# Reading a two-helix binder against BLOC-1 subunit 1

The target is biogenesis of lysosome-related organelles complex 1 subunit 1, in a bilaterian sequence that may be one domain of the protein. The structures and binding effects described here are plausible, but all are computed and none has been measured.

Target sequence: MLTSMVKEHHKEQAKRKQEQEVRRKEAIEASNELTQSLVDTLNVGVAQAYLNQKRLDAEAKQLHMGATNFAKQTHQWLQLIDNFSSALKELGDVENWARSIEGDMYVISQSLELAYKASRATQGTGTADAPTSSTANNPSSNAS

Starting binder: SEAERELRAMLEALRAALRVVERREREAERRGGSARDRAIVAVLRRLRGILRQMIELIEEMIRQVQ

This is the structural model for those sequences.
């Protein structure tokens, strides 16, 4: 009976963990795909605009000042892309770290509960002095 | 021009990404105050700010190409 209850609980935990992992992976993959496409598209567009300004450089000093400003904007753009990629990586790391910690705490809580129940069954009605197992936080439902 | 068309396509993609980040930020705020949710909100707010700066820069570049 106790083994059957533990098996059913682990099956439910594994199902929730799997569903959360699929949602997490889908969200990360969608975010990475958007980021990759956005970065690729933006870099090509900026590079094309820069080259067009350089071609016009043969004209007047007015175009030279425009090219200088465009080079400054291109530098600002590259810094923004680097910051964006860094923030996306941090977002993924935070989600992975938090999910791993939740999983570990859940397993520990279940092990303590089993040890407590086994201790009480061995002693019969003797001592009720056992540590209270902490209920692990339920992982959020994978609504997102 | 082709350069202007590319910049406008980039702008539309950035605005779409901004809407996604804003939606996820609201969802994480609604989930409550767990340390995980607060960390996610903080990073999403930074992403939102970066996306707004990217949009402003692209809008300026479009004005200069016109």
């Amino acid at each position: 009976m106790l083994t059957s209850m533990v098996k059913e609980h682990h099956k439910e935990q594994a199902k929730r963990k799997q569903e959360q992992e699929v949602r997490r992976k889908e969200a990360i993959e969608a975010s990475n795909e958007l980021t990759q496409s956005l970065v690729d598209t933006l870099n090509v567009g900026v590079a094309q605009a820069y080259l067009n300004q350089k071609r016009l450089d043969a004209e007047a000093k007015q175009l030279h000042m425009g090219a200088t400003n465009f080079a400054k904007q291109t530098h600002q753009w590259l810094q923004l892309i680097d910051n964006f990629s860094s923030a996306l990586k941090e977002l993924g790391d935070v989600e992975n770290w938090a999910r791993s910690i939740e999983g570990d705490m859940y397993v520990i809580s279940q092990s303590l509960e089993l040890a407590y129940k086994a201790s009480r069954a061995t002693q019969g009605t003797g001592t009720a002095d056992a540590p209270t197992s902490s209920t692990a936080n339920n992982p959020s439902s994978n609504a997102s | 021009s082709e350069a202007e068309r590319e910049l406008r396509a980039m702008l539309e993609a950035l605005r779409a990404a901004l809407r996604v980040v804003e939606r996820r930020e609201r969802e994480a705020e609604r989930r409550g105050g767990s340390a995980r949710d607060r960390a996610i909100v903080a990073v999403l707010r930074r992403l939102r700010g970066i996306l707004r700066q990217m949009i402003e820069l692209i809008e300026e570049m479009i004005r200069q190409v016109q």

This 66-residue minibinder, the first template, lies against the target's helices mainly through its own helix 2. There, binder residues L47, L51, M54 and L57 cover target residues F84, L88, W77 and their neighbours. Binder R46 forms a salt bridge with target E90, and binder Q64 hydrogen-bonds to target N69 and Q73. Helix 1 adds only M10 and L14, both against target W77. Each step below tests a pair of mutations on the current template.

## The middle of helix 2

Problem: How does the R46S + E60K variant stack up against the template on predicted binding?

Solution: Far behind it, by the prediction, so the template stays. In the template, R46 packs on target A87 and pairs with E90, while E60 only grazes Q73. The variant's pose is too uncertain to read new contacts from. A likely reason is that serine, short and uncharged, cannot replace arginine's salt bridge.

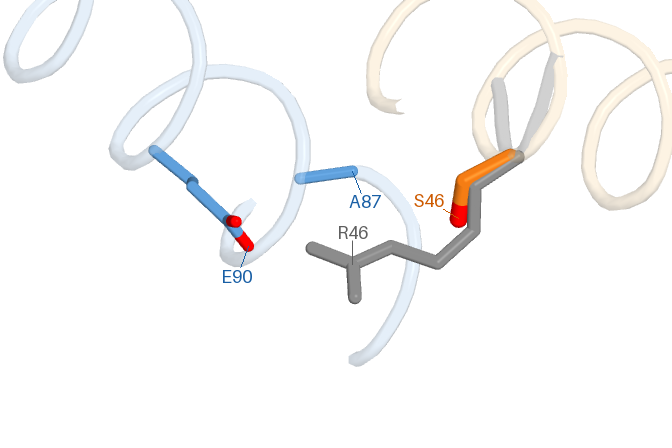
Close-up of R46S laid onto the earlier design's pose, with the old side chain gray, the new one orange and target residues A87 and E90 blue. These views use one predicted model apiece and draw its polar contacts as dashes; the description keeps to bonds found in a majority of the models.

Problem: I'm sorry to bother you, but could you say whether R36P + L47F is a favourable change for binding the target?

Solution: No, it is predicted to be strongly unfavourable, and the template is kept. R36 packs on target A98, and L47 sits among F84, A87 and L88. No trustworthy placement emerges for either new residue. Proline tends to interrupt helices and phenylalanine is bulkier than leucine, so either could be at fault.

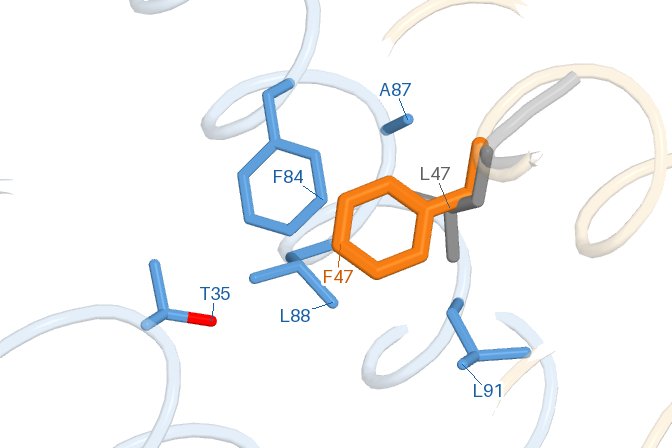
Close-up of L47F laid onto the earlier design's pose, with target residues F84, A87, L88 and L91.

Problem: Gain, loss or no change from A39E + L57Q?

Solution: A plain loss, as modelled, and the template does not move. A39 rests on target V94, and L57 packs on Q73, Q76 and W77. The new contacts cannot be read reliably. Both mutations put polar or charged groups where small or greasy ones sat, which probably costs burial, though the pair does not show which matters more.

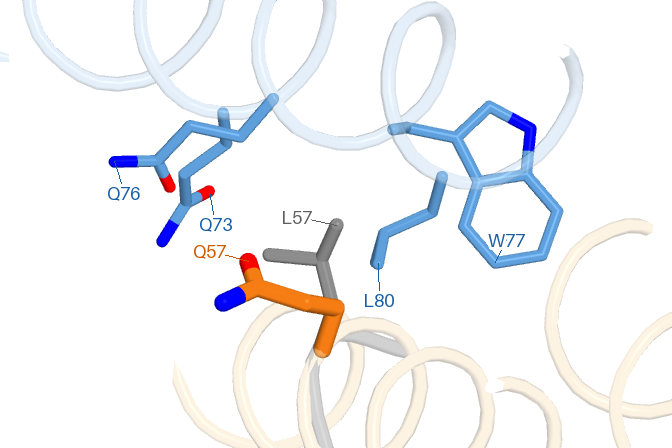
Close-up of L57Q with target residues Q73, Q76, W77 and L80.

Problem: I would like to ask, if you don't mind, whether A17F + L47A is bad news for the binder's predicted binding.

Solution: Yes, very bad news in the prediction, and the template holds. A17, on helix 1, has no steady target contact, whereas L47 fills the space beside F84, A87 and L88. The variant's pose is unreliable. Alanine probably leaves much of that space empty, but the bulky F17 may also contribute.

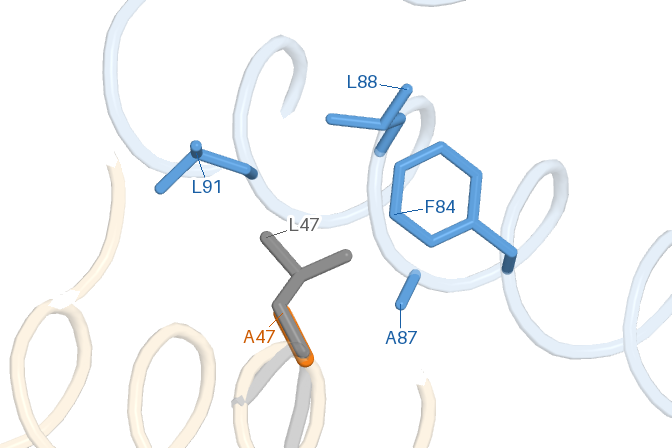
Close-up of L47A laid onto the earlier design's pose, with target residues F84, A87, L88 and L91.

## Helix 1 and the loop near E95

Problem: Does E6I + A17V make the binder–target association less stable?

Solution: No, the association is predicted to become more stable, and both mutations enter the template. Neither E6 nor A17 has a steady target contact beforehand. Afterwards I6 packs on target S111, L114 and A115, and V17 on I101 and M105. The pose shifts, bringing binder E2, A3 and L7 against A118, S119 and A115, while A39 loses V94 and V43 loses E90. Greasy side chains probably suit this surface better than a charge or a bare methyl.

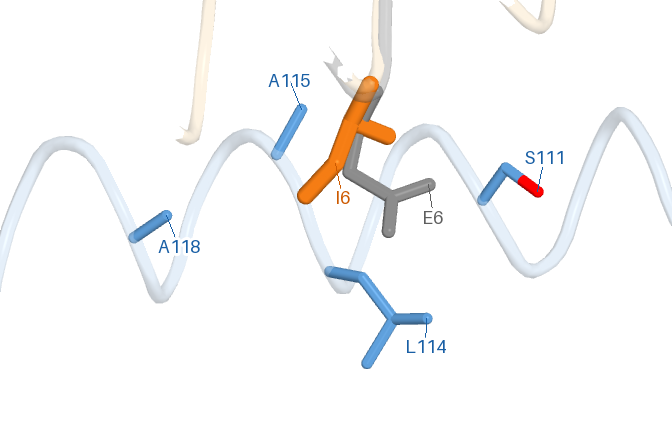
Close-up of E6I, with the old binder laid onto the new pose and target residues S111, L114, A115 and A118.

Problem: How does the I40E + L57Q variant stack up against the template on predicted binding?

Solution: Behind it, by a plain margin in the prediction, so the template remains. I40 packs on target L91 and V94, and L57 again covers Q73, Q76 and W77. No dependable new contacts can be read. Swapping two greasy residues for a charged and a polar one probably weakens the packing, with the blame unassigned.

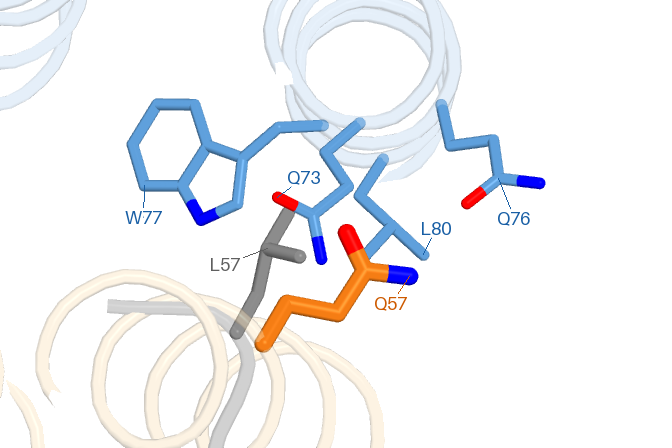
Close-up of L57Q with target residues Q73, Q76, W77 and L80.

Problem: I'm sorry to bother you, but could you say whether V20K + I40Y is a favourable change for binding the target?

Solution: Yes, it is predicted to be highly favourable, and both mutations join the template. V20 packs on target W97; K20 packs on I101 instead and forms a salt bridge with D104. Y40 keeps L91 but gives up V94. Nearby, the salt bridge to target E95 passes from binder R31 to R24. The lysine's charge opposite D104 is a likely contributor, though the two mutations are not separated.

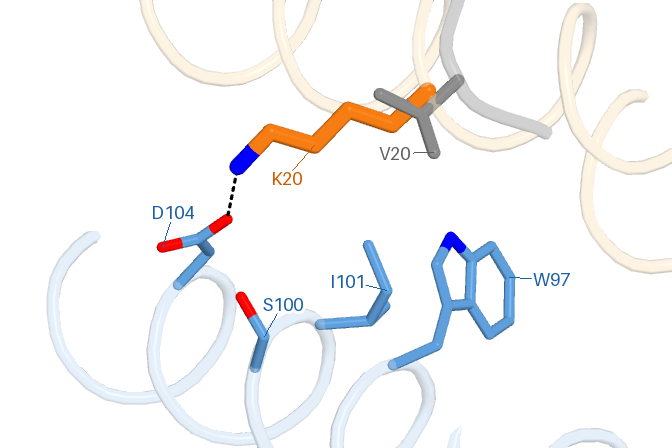
Close-up of V20K with target residues W97, S100, I101 and D104.

## Between the helices: I108, F84 and W77

Problem: Gain, loss or no change from A13G + I50L?

Solution: No real change is predicted, and the template stays. A13 packs on target I108, which G13 hardly reaches. L50 keeps N83 and F84 but drops L80, while M10 picks up W77. Leucine and isoleucine are alike in size and greasiness, which may be why so little changes.

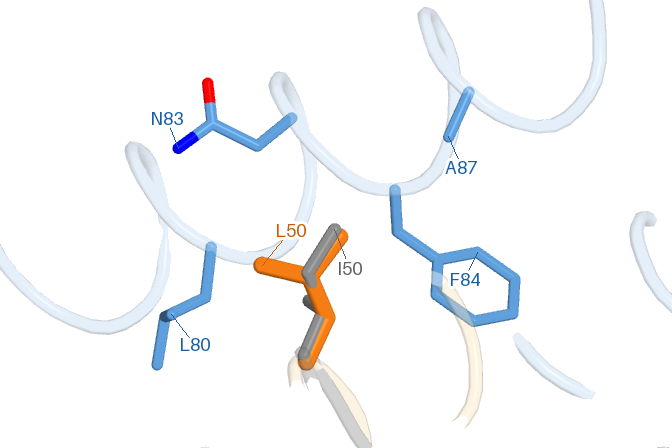
Close-up of I50L with target residues L80, N83, F84 and A87.

Problem: I would like to ask, if you don't mind, whether I50Y + Q53S is bad news for the binder's predicted binding.

Solution: Yes, it is plainly bad news as computed, and the template is unchanged. Y50 still packs on target N83 and F84 without L80, and S53 still meets L80 as Q53 did. Farther off, V21 loses W97, R24 loses its salt bridge with E95, and L44 loses L91. The bulky, partly polar tyrosine may fit poorly here.

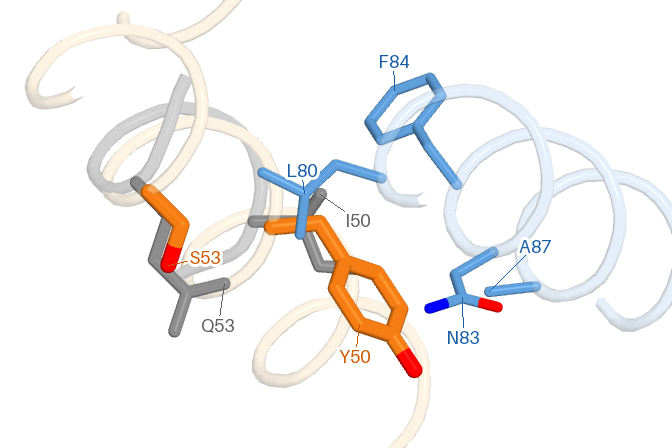
Close-up of I50Y and Q53S with target residues L80, N83, F84 and A87.

Problem: Does I6W + L47F make the binder–target association less stable?

Solution: Yes, much less stable according to the prediction, and the template stands. I6 packs on target S111, L114 and A115, and L47 on F84, A87 and L88. The new pose is too doubtful to interpret. Both mutations bring in larger aromatic rings, which may be too big for these sites.

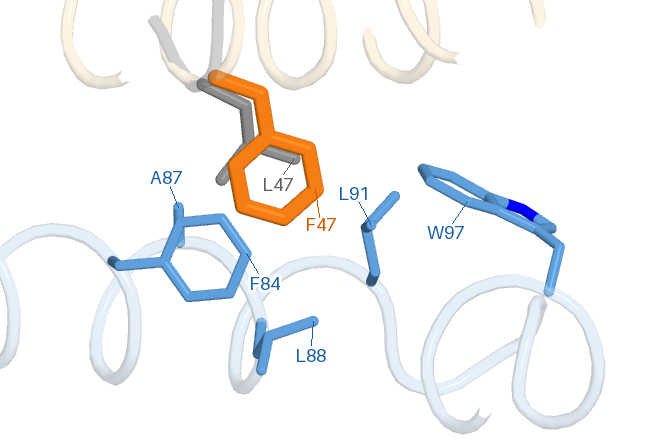
Close-up of L47F with target residues F84, A87, L88, L91 and W97.

Problem: How does the A13G + I58T variant stack up against the template on predicted binding?

Solution: Ahead of it, the prediction says, and both mutations are carried forward. I58 packs on target W77, and T58 hydrogen-bonds to it instead. G13 scarcely reaches I108. L7 and M61 gain F70 and M10 gains W77, while V43, L44 and M54 each lose a contact. A13G came out level when paired with I50L, so I58T is the likelier source of the benefit, though that is not proven.

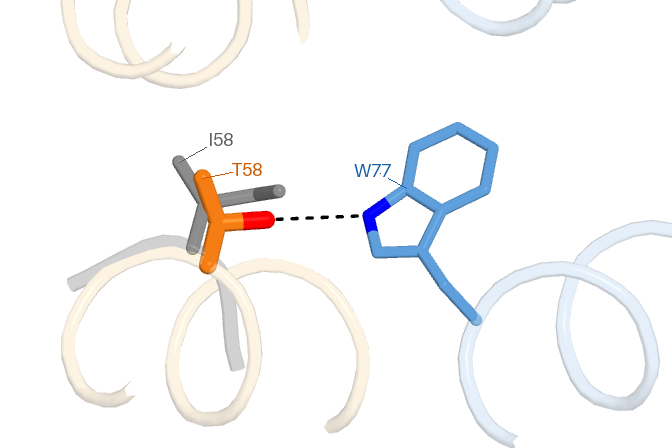
Close-up of I58T with target residue W77.

## Around W77 and F70

Problem: I'm sorry to bother you, but could you say whether T58V + M61I is a favourable change for binding the target?

Solution: No, it is predicted to be plainly unfavourable, and the template is retained. V58 loses the hydrogen bond to target W77 and hardly meets it. I61 keeps Q73 but not F70, and L7 loses F70 too. Valine's side chain cannot hydrogen-bond, a probable part of the cost, although M61I may share it.

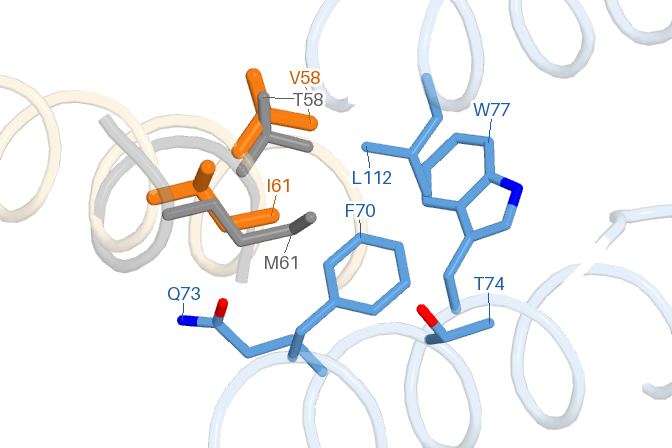
Close-up of M61I and T58V with target residues F70, Q73, T74, W77 and L112.

Problem: Gain, loss or no change from M10V + R19E?

Solution: No appreciable change is predicted, so the template stays put. M10 packs on target W77, I108, S111 and L112, and the shorter V10 keeps only the last two. M61 gains T74 and L112, which may compensate. Position 19 has no steady target contact before or after.

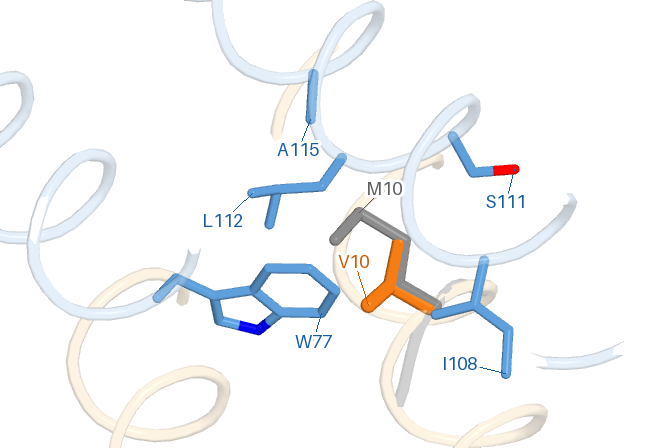
Close-up of M10V with target residues W77, I108, S111, L112 and A115.

Problem: I would like to ask, if you don't mind, whether I50L + I62L is bad news for the binder's predicted binding.

Solution: It is neither good nor bad news in the prediction, and the template is kept. L50 again holds target N83 and F84 without L80, while L44 gains L91 and M54 gains F84. Position 62 has no steady target contact either way. These are swaps between similar greasy residues, so a small effect is unsurprising.

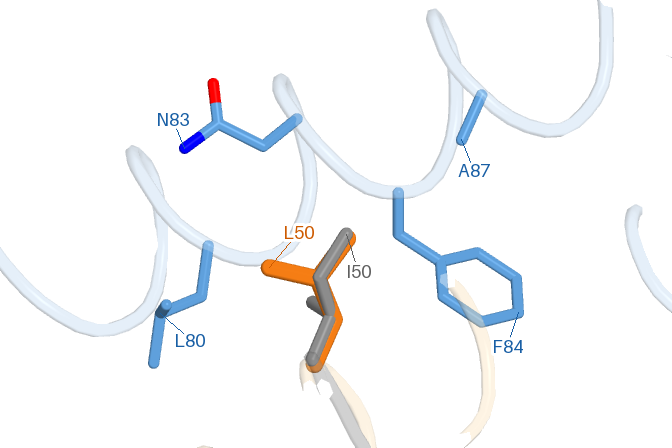
Close-up of I50L with target residues L80, N83, F84 and A87.

## L47, L14 and the ends of the helices

Problem: Does L47I + E60K make the binder–target association less stable?

Solution: No, its stability is predicted to be about the same, and the template does not change. I47 keeps target F84, A87 and L88 and adds L91. K60, like E60, only brushes Q73. Isoleucine probably fills this site much as leucine does.

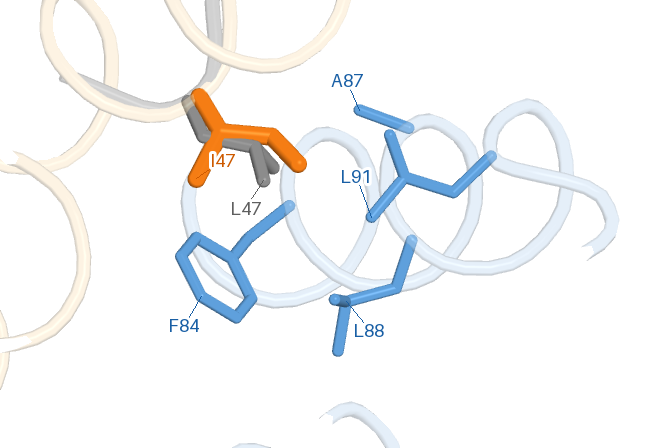
Close-up of L47I with target residues F84, A87, L88 and L91.

Problem: How does the L14A + L47I variant stack up against the template on predicted binding?

Solution: Far behind it, the prediction says, and the template survives. L14 packs on target W77, M105 and I108, whereas A14 barely reaches I108. I47 keeps all its contacts and came out level beside E60K, so the loss of leucine's bulk at position 14 is the likelier cause. Y40 also loses its contacts with E95.

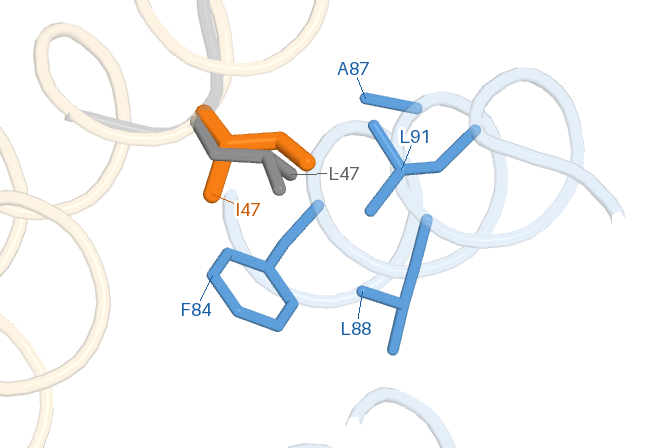
Close-up of L47I with target residues F84, A87, L88 and L91.

Problem: I'm sorry to bother you, but could you say whether L7F + L14H is a favourable change for binding the target?

Solution: No, it is predicted to be very unfavourable, and the template remains. F7 keeps target F70 and A115. H14 keeps W77 and I108 but loses M105, and the contacts of R24 and Y40 with E95 weaken or vanish. A polar histidine probably suits this greasy site poorly, though L7F is not cleared.

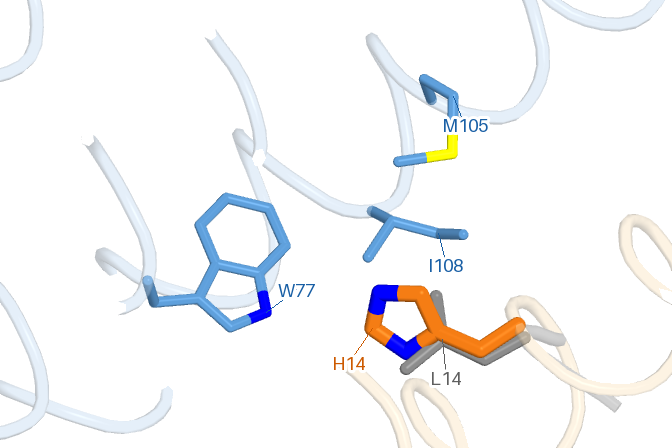
Close-up of L14H with target residues W77, M105 and I108.

Problem: Gain, loss or no change from L14V + Y40M?

Solution: A plain loss is predicted, and the template is not replaced. V14 keeps target W77 and I108 but not M105. M40 keeps L91 but loses both the packing and the hydrogen bond to E95. Valine is smaller than leucine, and methionine lacks tyrosine's hydroxyl; either may contribute.

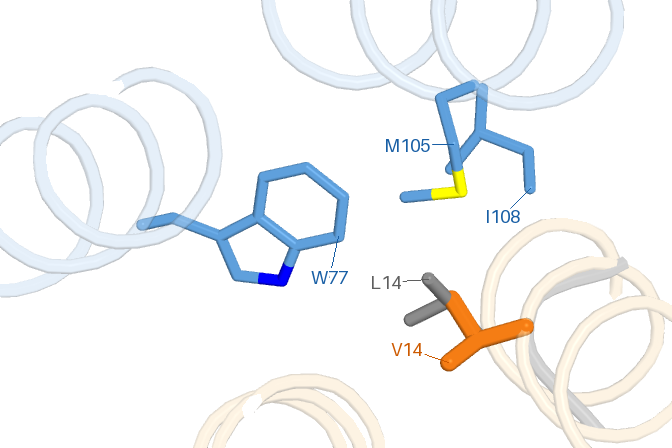
Close-up of L14V with target residues W77, M105 and I108.

Problem: I would like to ask, if you don't mind, whether E56A + Q64N is bad news for the binder's predicted binding.

Solution: No, it is neither good nor bad news as modelled, and the template stands. Position 56 has no steady target contact in either version. Q64 hydrogen-bonds to target N69 and packs on F70; N64 hydrogen-bonds to Q73 instead. Keeping an amide here may be enough to hold the balance.

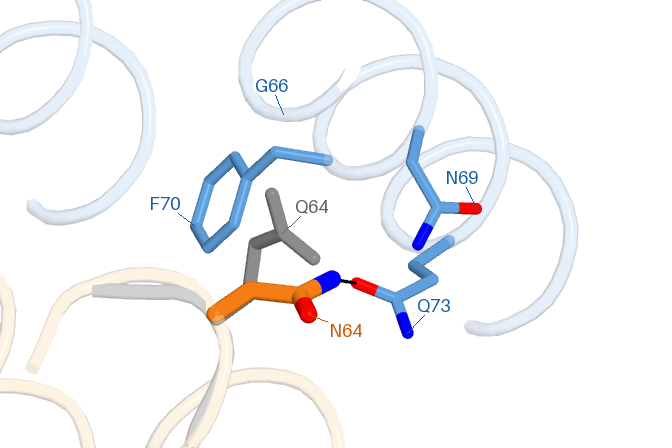
Close-up of Q64N with target residues G66, N69, F70 and Q73.

## The finished interface

The best design carries E6I, A13G, A17V, V20K, I40Y and I58T, and is predicted to bind far better than the starting binder.

Final binder: SEAERILRAMLEGLRAVLRKVERREREAERRGGSARDRAYVAVLRRLRGILRQMIELTEEMIRQVQ

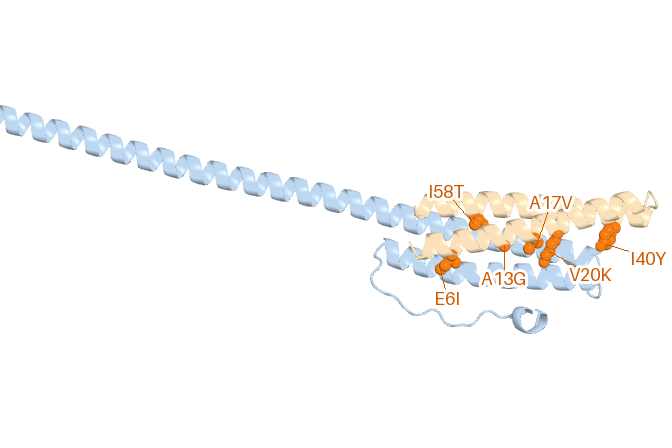
The whole final complex, with the target pale blue, the binder pale orange and the side chains that differ from the start shown as orange spheres.

## What this target wants from a binder

The predictions favor a greasy core supplied by both helices. At binder position 47, facing target F84, A87 and L88, leucine or isoleucine serves, while the variants with alanine or phenylalanine fall far behind. Position 14, beside W77, M105 and I108, favors leucine: every pair containing alanine, histidine or valine there loses. Position 57 also appears to want a greasy residue, since both pairs with glutamine do worse.

Around that core, the predictions favor isoleucine at 6 and valine at 17, which extend helix 1 along the target. They also favor lysine at 20, opposite D104, and tyrosine at 40, near L91 and E95. Threonine at 58 offers W77 a hydrogen bond, and arginine at 46 is worth keeping for E90. Positions 10, 50 and 64 seem to tolerate close relatives: valine, leucine and asparagine respectively.

What to avoid is polar or charged groups in the greasy core, oversized rings at 47, and undersized side chains at 14. Because the mutations were tested in pairs, most of these single-position lessons are likely rather than settled.